Designing a minibinder for a TetR-type protein

A phenylalanine in a loop, flanked by an isoleucine and an aspartate, marks the binding site on the target, an HTH tetR-type domain-containing protein from Bacillota. Nearby helices add aromatic and acidic side chains. Every structure and binding effect described here is computed, and none has been measured.

Target sequence: MHKKINATTEKIYDAFAEVLLEKAYADVRIQDVLDKSGVARSTFYAHYKTKEELLKSICSTIFGHVFSHSLAEEKSHDFSKSSIFDYKHFITHIFYHLHDEKTLVHAILLSQSKDIFLNYLRGELAEFATACVENNFVTGKNLPKSLKVNSIIENFVLLVEYWDETSFADTPERLTDYFLIMNE

Starting binder, 65 residues: METEEERRFRKRVYYSLQFLYSEKKEKGASKEILEELKEAMKELYKDPANVEKALEKLKEIAKLQ

Structure prediction before any mutation:
């Protein structure tokens, strides 16, 4: 299993999560992250100019591998695993990535940056949810297409918030089962 | 390189192939058909992605009821 980030980036992400648990996102300063991480100012600025760039980087790290943001990232993908060929395993794979970063996800969801994170997730889910509707995932519902698509997206978002509120107690497989039931 | 519209379409084809794979597998489709679907999805990870080839396979196998 390859790490998705290097040790320096991991220190910065962990520090950011700790700072978010202590103060509102609007009040977070880069110095706060430097103090928590122990990373030199020059090293931090080599990666990020602003806390907004840091937050966007966190979103990209959590969602990039799953949603295939970069062909370079996908070249290292293990095609022997069923998680990329089957939509149910794909859903479970998304939940596994969120679980792997649950401390950071929790800190973000408690903070004023929650909507930025969830809107990023909604954007990534758009093509998947559209494919769900086009492939009759939600059969038997007499609704406009856009409403079906948004319902699928918002059911997924609801599950992420529920999972955080319950301290990630359910397995990714259980969350996948909930998602499938919710969209029957 | 790849535009946002091209990326979105590539992903749409990919997710549609995932759904078709899962449905065919649950209905007991042949190993040959399942492997064709896997190979179609792998075409989307090439550089550049072969979206036309993947889409053609999607259409072909979707007709097999």
């Amino acid at each position: 299993m390859h790490k998705k980030i290097n040790a320096t980036t991991e220190k910065i992400y962990d520090a950011f999560a700790e700072v978010l648990l202590e103060k509102a996102y609007a009040d977070v300063r880069i110095q706060d992250v430097l103090d928590k991480s122990g990373v030199a100012r020059s090293t931090f600025y080599a990666h990020y100019k602003t806390k907004e760039e840091l937050l966007k980087s966190i979103c990209s790290t959590i969602f990039g591998h799953v949603f295939s943001h970069s062909l370079a990232e996908e070249k290292s993908h293990d095609f022997s695993k069923s998680s990329i060929f089957d939509y149910k395993h794909f859903i479970t794979h998304i939940f596994y990535h969120l679980h792997d970063e649950k401390t950071l996800v929790h800190a973000i969801l408690l903070s004023q940056s929650k909507d930025i994170f969830l809107n990023y997730l909604r954007g990534e889910l758009a093509e998947f949810a559209t494919a769900c509707v086009e492939n009759n995932f939600v059969t038997g519902k007499n609704l406009p297409k856009s409403l079906k698509v948004n319902s699928i997206i918002e059911n997924f978002v609801l599950l992420v918030e529920y999972w955080d509120e319950t301290s990630f107690a359910d397995t990714p497989e259980r969350l996948t089962d909930y998602f499938l039931i919710m969209n029957e | 390189m790849e535009t946002e519209e091209e990326r979105r379409f590539r992903k749409r084809v990919y997710y549609s192939l995932q759904f078709l794979y899962s449905e065919k597998k649950e209905k007991g489709a042949s190993k040959e058909i399942l492997e064709e679907l896997k190979e179609a999805m792998k075409e989307l990870y090439k550089d550049p992605a072969n979206v036309e080839k993947a889409l053609e396979k999607l259409k072909e196998i979707a007709k097999l009821q």

The binder meets the site mainly through its first and second helices. Mutations are always in the binder, and each variant is made from and compared with the current lead, initially the starting design.

1. Binder M41, in helix 2, packs against target F85. Is it true that M41Q would impair predicted recognition of the target? It is true. Glutamine still touches F85 and adds a hydrogen bond to its backbone, while binder R12 loses packing and Y14 loses a hydrogen bond. A polar amide is probably a poorer neighbor for the aromatic ring than methionine.

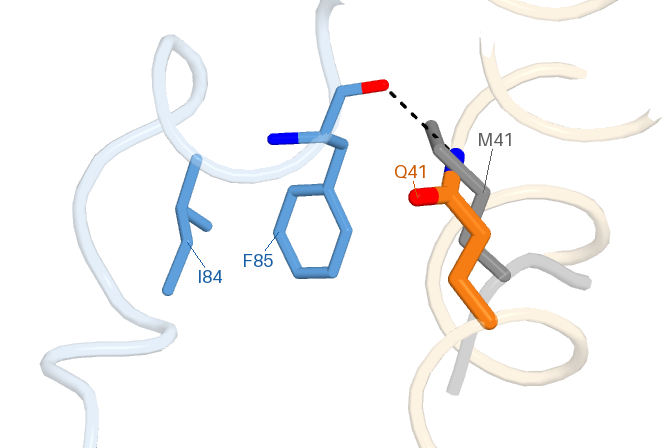
M41Q beside target I84 and F85, with the old side chain gray, the new one orange and target residues blue. Dashes in these pictures mark polar contacts in a single prediction; the text goes by what most predictions agree on, which may be fewer bonds.

2. In helix 1, binder Y15 packs against target F90, E127 and F128, and binder Y21 against target F85 and D86. Do Y15M and Y21L make a better binder? No, a far worse one is predicted, with no reliable placement on the target. Losing broad aromatic surfaces may be the cause, though the two mutations cannot be judged separately.

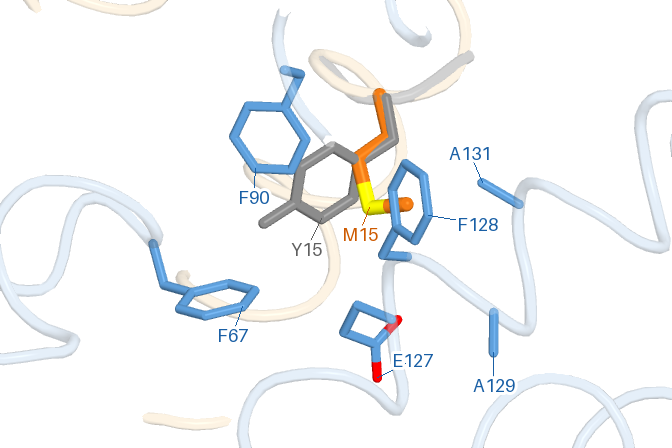
Y15M laid onto the earlier design's pose, near target F90, E127 and F128.

3. Binder R8, in helix 1, rests against target E127. What does R8K do to binding? It leaves predicted binding about the same, and the lead stays. Lysine also rests against E127, presumably because it too is long and positive. The Y14 hydrogen bond and some R12 packing vanish here as well, so those losses alone hardly explain the first variant.

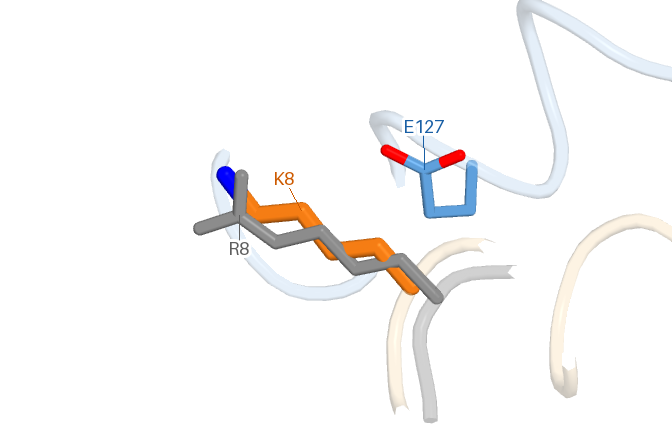
R8K beside target E127.

4. Binder R8 touches target E127, while Q18, in helix 1, hydrogen-bonds to the backbone of target I84 and packs against Y87 and F90. Would R8M with Q18M impair recognition? Yes, predicted recognition suffers. The binder docks differently, with M8 on target I5 and M18 on target F16, A17, L20 and I58. Trading polar groups for greasy ones may favor this other surface.

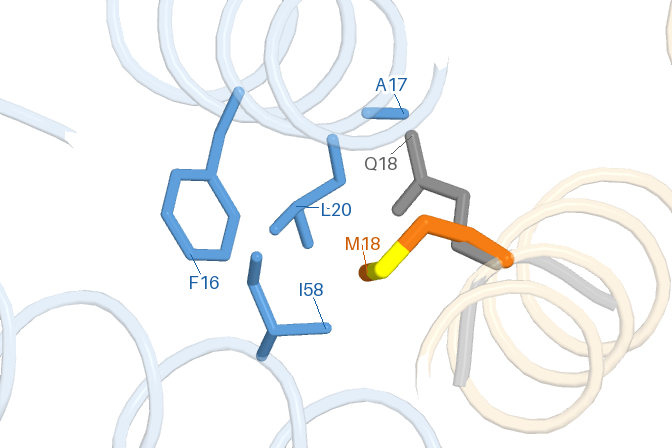
Q18M near target F16, A17, L20 and I58, with the old binder laid onto the new pose.

5. Binder K11, in helix 1, forms a salt bridge with target E124 and a hydrogen bond to the backbone of target F67. Does K11E improve the binder? No, it is predicted to be much worse, and no dependable pose emerges. Glutamate cannot donate that hydrogen bond and probably repels E124.

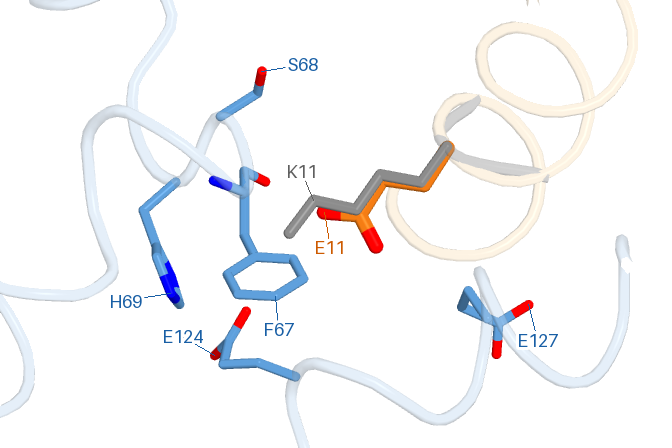
K11E laid onto the earlier design's pose, near target F67, E124 and E127.

6. Binder Y15 lies against target F90, E127 and F128. How does Y15E affect binding? It severely impairs predicted binding, leaving the binder's position uncertain. This mutation comes alone, so it shows that the position matters. The likely cost is a lost ring, plus a negative charge among phenylalanines and beside another glutamate.

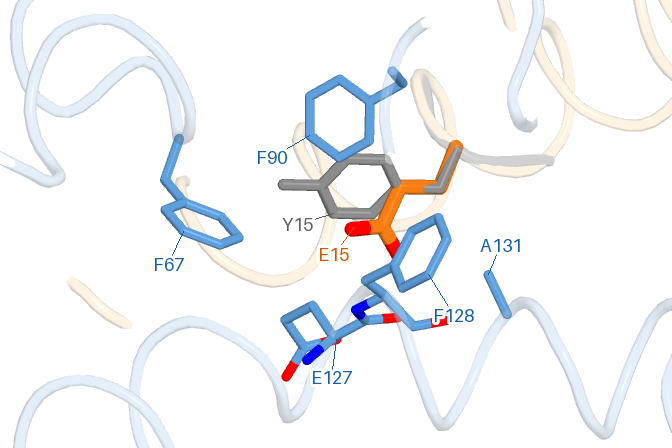
Y15E laid onto the earlier design's pose, near target F90, E127 and F128.

7. Binder K27, in helix 1, has no lasting target contact, and K38, in helix 2, packs against target F85. Is it true that K27A with K38E would impair recognition? Not true; predicted recognition improves, and this variant becomes the current lead. A27 stays clear of the target and E38 still touches F85. Binder Y14 and Y15 now pack against target H69, and Y15 hydrogen-bonds to it. Shedding positive charge may help the binder settle, but neither mutation is isolated.

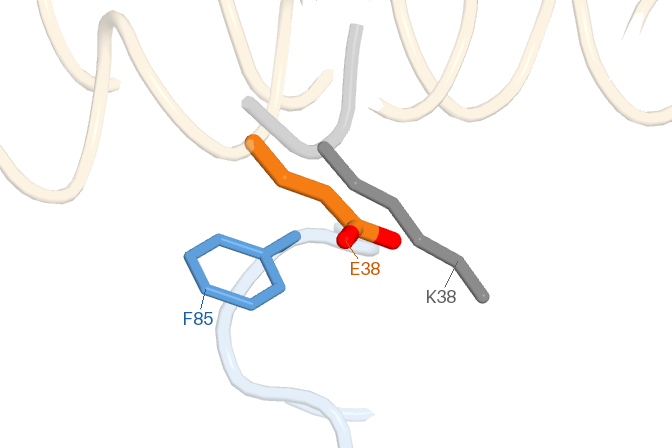
K38E beside target F85.

8. Binder K11 engages target F67, E124 and E127, and F19, in helix 1, nests among target Y87, F128, A131, C132, N135 and F137. Do K11R and F19Y make a better binder? No, the prediction is far worse. R11 keeps the E124 salt bridge but loses the F67 hydrogen bond, Y19 loses F128, A131 and C132, and the new H69 contacts disappear. The added hydroxyl may not fit this largely nonpolar pocket, though the bulkier arginine could also be responsible.

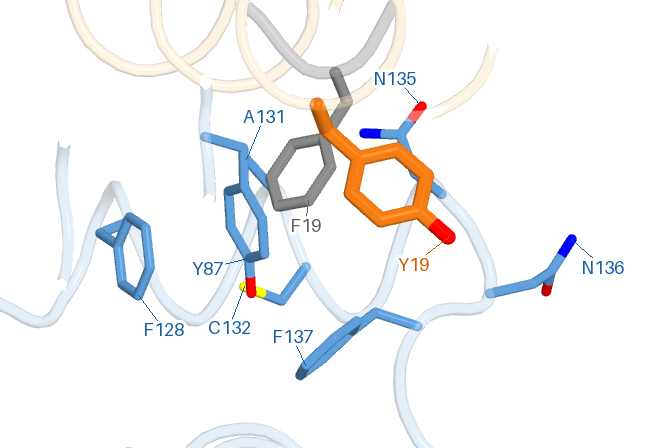
F19Y among target Y87, F128, A131, C132, N135 and F137.

9. In helix 1, binder Y14 packs against target H69 and hydrogen-bonds to the backbone of I84, while binder S16 hydrogen-bonds to target N135. What do Y14M and S16V do to binding? They weaken it in the prediction. M14 still touches H69 and V16 touches N135, but both hydrogen bonds go with the hydroxyls, and either loss might contribute.

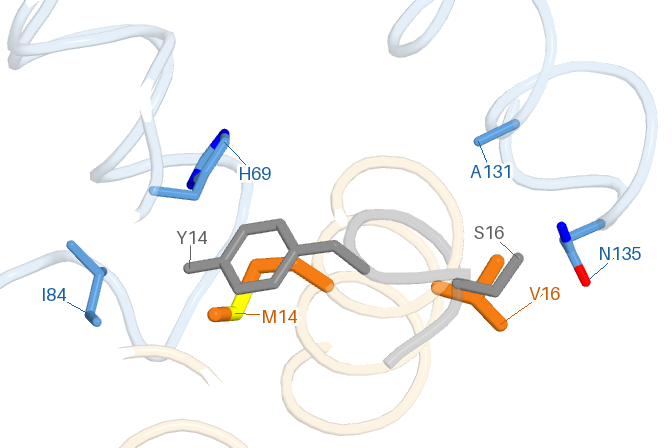
Y14M and S16V with target H69, I84, A131 and N135.

10. Binder Q18 hydrogen-bonds to the backbone of target I84 and packs against F85, Y87 and F90; binder Y21 lies on target F85 and D86. Would Q18L with Y21F impair recognition? Yes, predicted recognition falls sharply. The pose shifts, the I84 bond disappears and neither new residue touches F85. Binder K11 and Y15 also lose hydrogen bonds. The removed polar groups may help hold helix 1 in register.

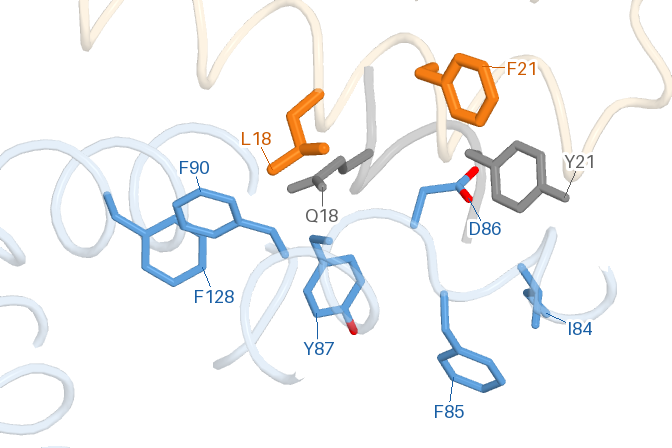
Q18L and Y21F with target I84, F85, D86, Y87 and F90.

11. Binder Q18 engages the target loop around I84, and binder E38 touches target F85. Do Q18K and E38M improve the binder? No, a much poorer one is predicted, without a trustworthy pose. Lysine may be hard to accommodate beside the target's aromatic rings, but the mutation at 38 could share the blame.

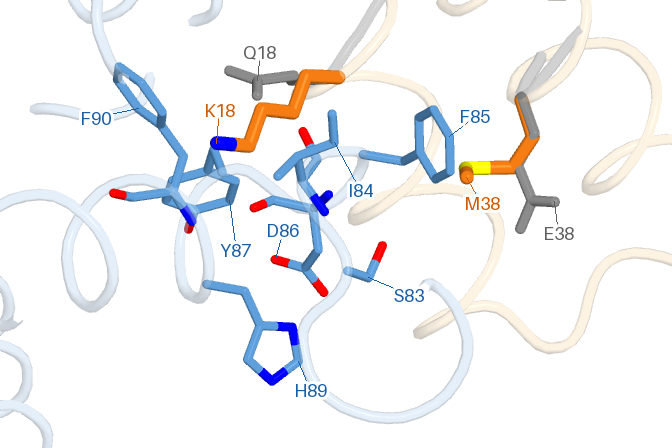
Q18K and E38M laid onto the earlier design's pose, near target I84, F85, Y87 and F90.

12. In helix 2, binder E38 touches target F85, and binder Y45 packs against target H69, S70 and L71. How do E38M and Y45F affect binding? They greatly impair predicted binding. M38 still touches F85, and F45 lies against H69, L71 and E74. Such modest contact changes do not explain so large a drop.

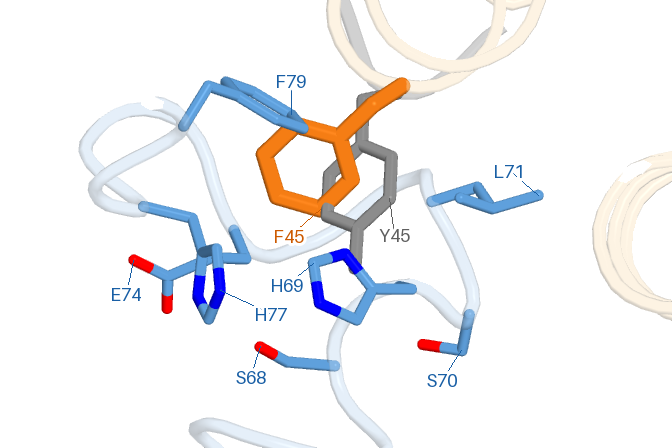
Y45F near target H69, S70, L71 and E74.

13. Binder K25, in helix 1, only grazes target D86, while Y45 lies along target H69, S70 and L71. Is it true that K25N with Y45F would impair recognition? True, according to the prediction. N25 makes no lasting contact, F45 moves to target S68 and F79, and binder Y15 loses its hydrogen bond to H69. With Y45F common to this variant and the previous one, the tyrosine hydroxyl may matter, although it is never removed alone.

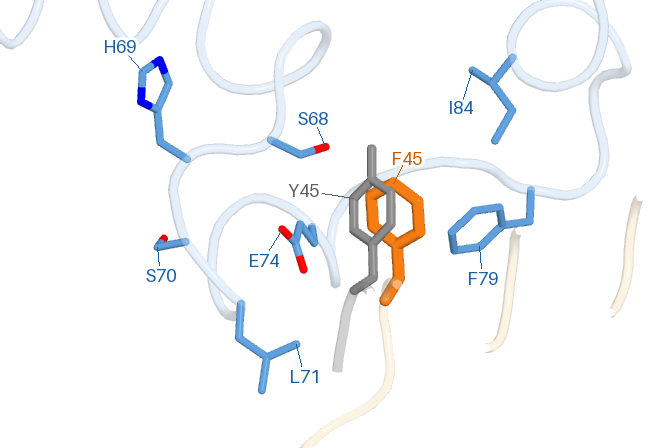
Y45F near target S68, H69, S70, L71 and F79.

14. Binder Q18 bonds to the backbone of target I84, and K42, in helix 2, packs against target F85. Do Q18K and K42R make a better binder? No, the predicted binder is far worse and has no well-defined placement. Q18K has now given this result with different partners, which suggests that a positive charge suits the position poorly.

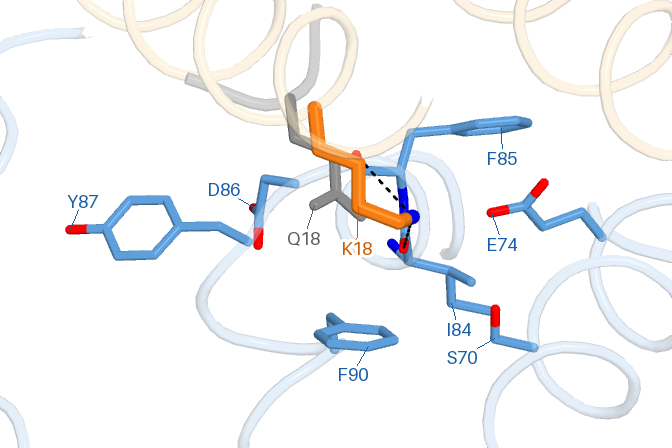
Q18K near target I84, F85, D86, Y87 and F90.

15. Binder E26, in helix 1, has no lasting target contact in the current lead, and K42 packs against target F85. What do E26D and K42I do to binding? They enhance predicted binding, and both are carried forward. D26 makes no steady contact either, while I42 packs against F85. A branched hydrocarbon plausibly suits that ring better than lysine, though the gain belongs to the pair.

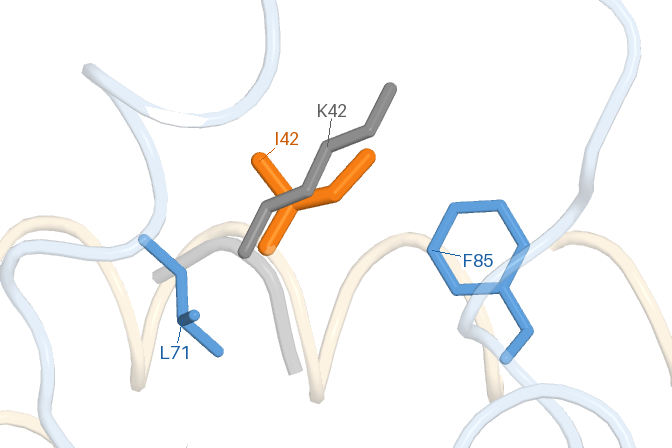
K42I with target L71 and F85.

16. Binder S16 now just brushes target N135. Would S16N impair recognition? No; predicted recognition improves, making this the current lead. Asparagine hydrogen-bonds to target E134 and N135. Its longer reach and its amide, which both donates and accepts hydrogen bonds, probably explain the gain, consistent with the poorer showing of the variant carrying valine here.

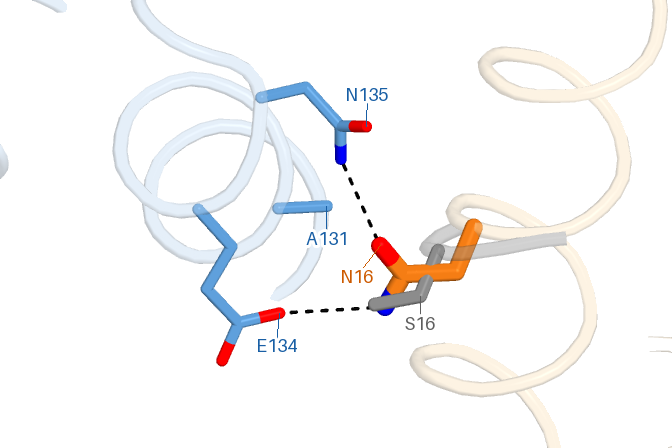
S16N beside target A131, E134 and N135.

17. Binder E38 touches target F85, and binder I42 packs against target F79 and F85. Do E38K and I42K improve the binder? No, restoring the starting lysines is predicted to make it far worse. They touch the same residues, so contacts alone do not explain it. The result does suggest that at least one of these positions contributed to the earlier gains, perhaps because lysines suit this aromatic patch poorly.

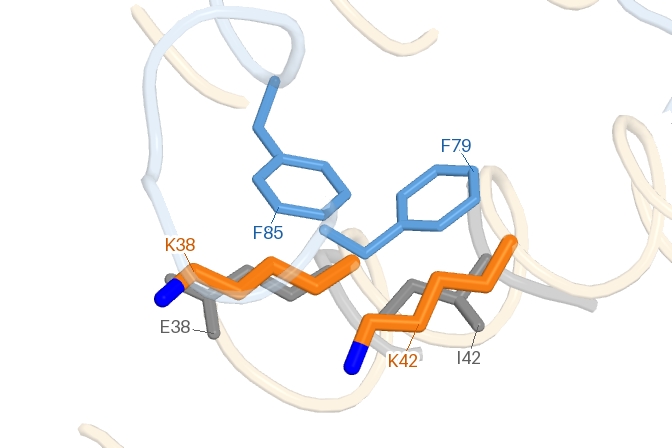
E38K and I42K beside target F79 and F85.

18. Binder R12, in helix 1, forms salt bridges with target E127 and E134 and packs against T130 and A131; binder F19 fills the pocket by target F128. How do R12F and F19W affect binding? They strongly impair predicted binding. F12 keeps the packing but cannot form salt bridges, W19 loses F128, and binder N16 loses its bond to E134. Lost charge pairing and an oversized ring are both plausible causes.

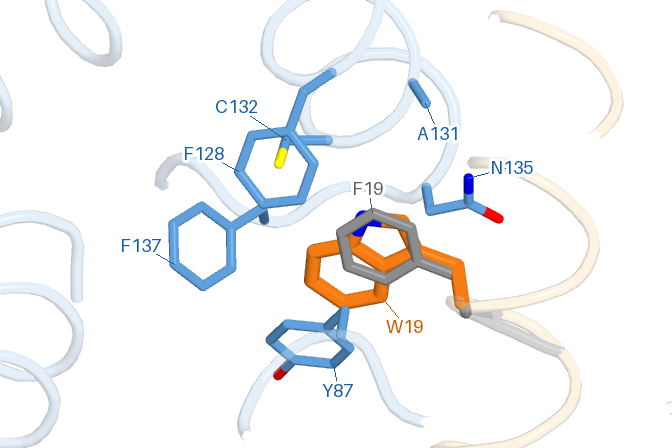
F19W among target Y87, F128, A131, C132, N135 and F137.

The best design overall is variant 16, carrying S16N, E26D, K27A, K38E and K42I. It is predicted to bind far better than the start, with a confidently modelled interface.

Final binder: METEEERRFRKRVYYNLQFLYSEKKDAGASKEILEELEEAMIELYKDPANVEKALEKLKEIAKLQ

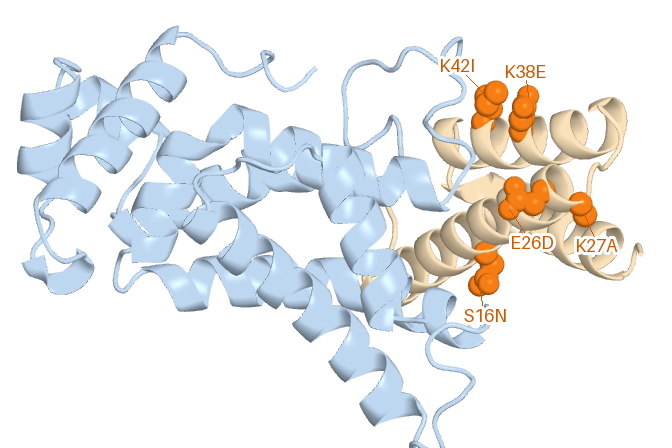
The final complex, with the target pale blue, the binder pale orange and side chains that differ from the start as orange spheres.

The predictions favor a first helix that combines aromatic packing with well-placed polar groups. Single mutations give the clearest support to lysine at binder position 11, facing target E124 and F67; tyrosine at 15, against target F90 and F128; and asparagine at 16, reaching target E134 and N135. Position 8 accepts arginine or lysine. Paired mutations argue less directly for keeping binder R12 by the target's glutamates, Y14 and Q18 by the I84 backbone, F19 in its pocket and Y21 on F85.

On the second helix, the predictions favor binder M41 and I42 against target F85, with E38 beside them and Y45 along the target loop from H69 to F79. They disfavor glutamate at binder position 11 or 15, glutamine at 41, and lysines at 38 and 42 together. More tentatively, avoid lysine or nonpolar residues at 18, larger rings at 19 and loss of the hydroxyl at 45.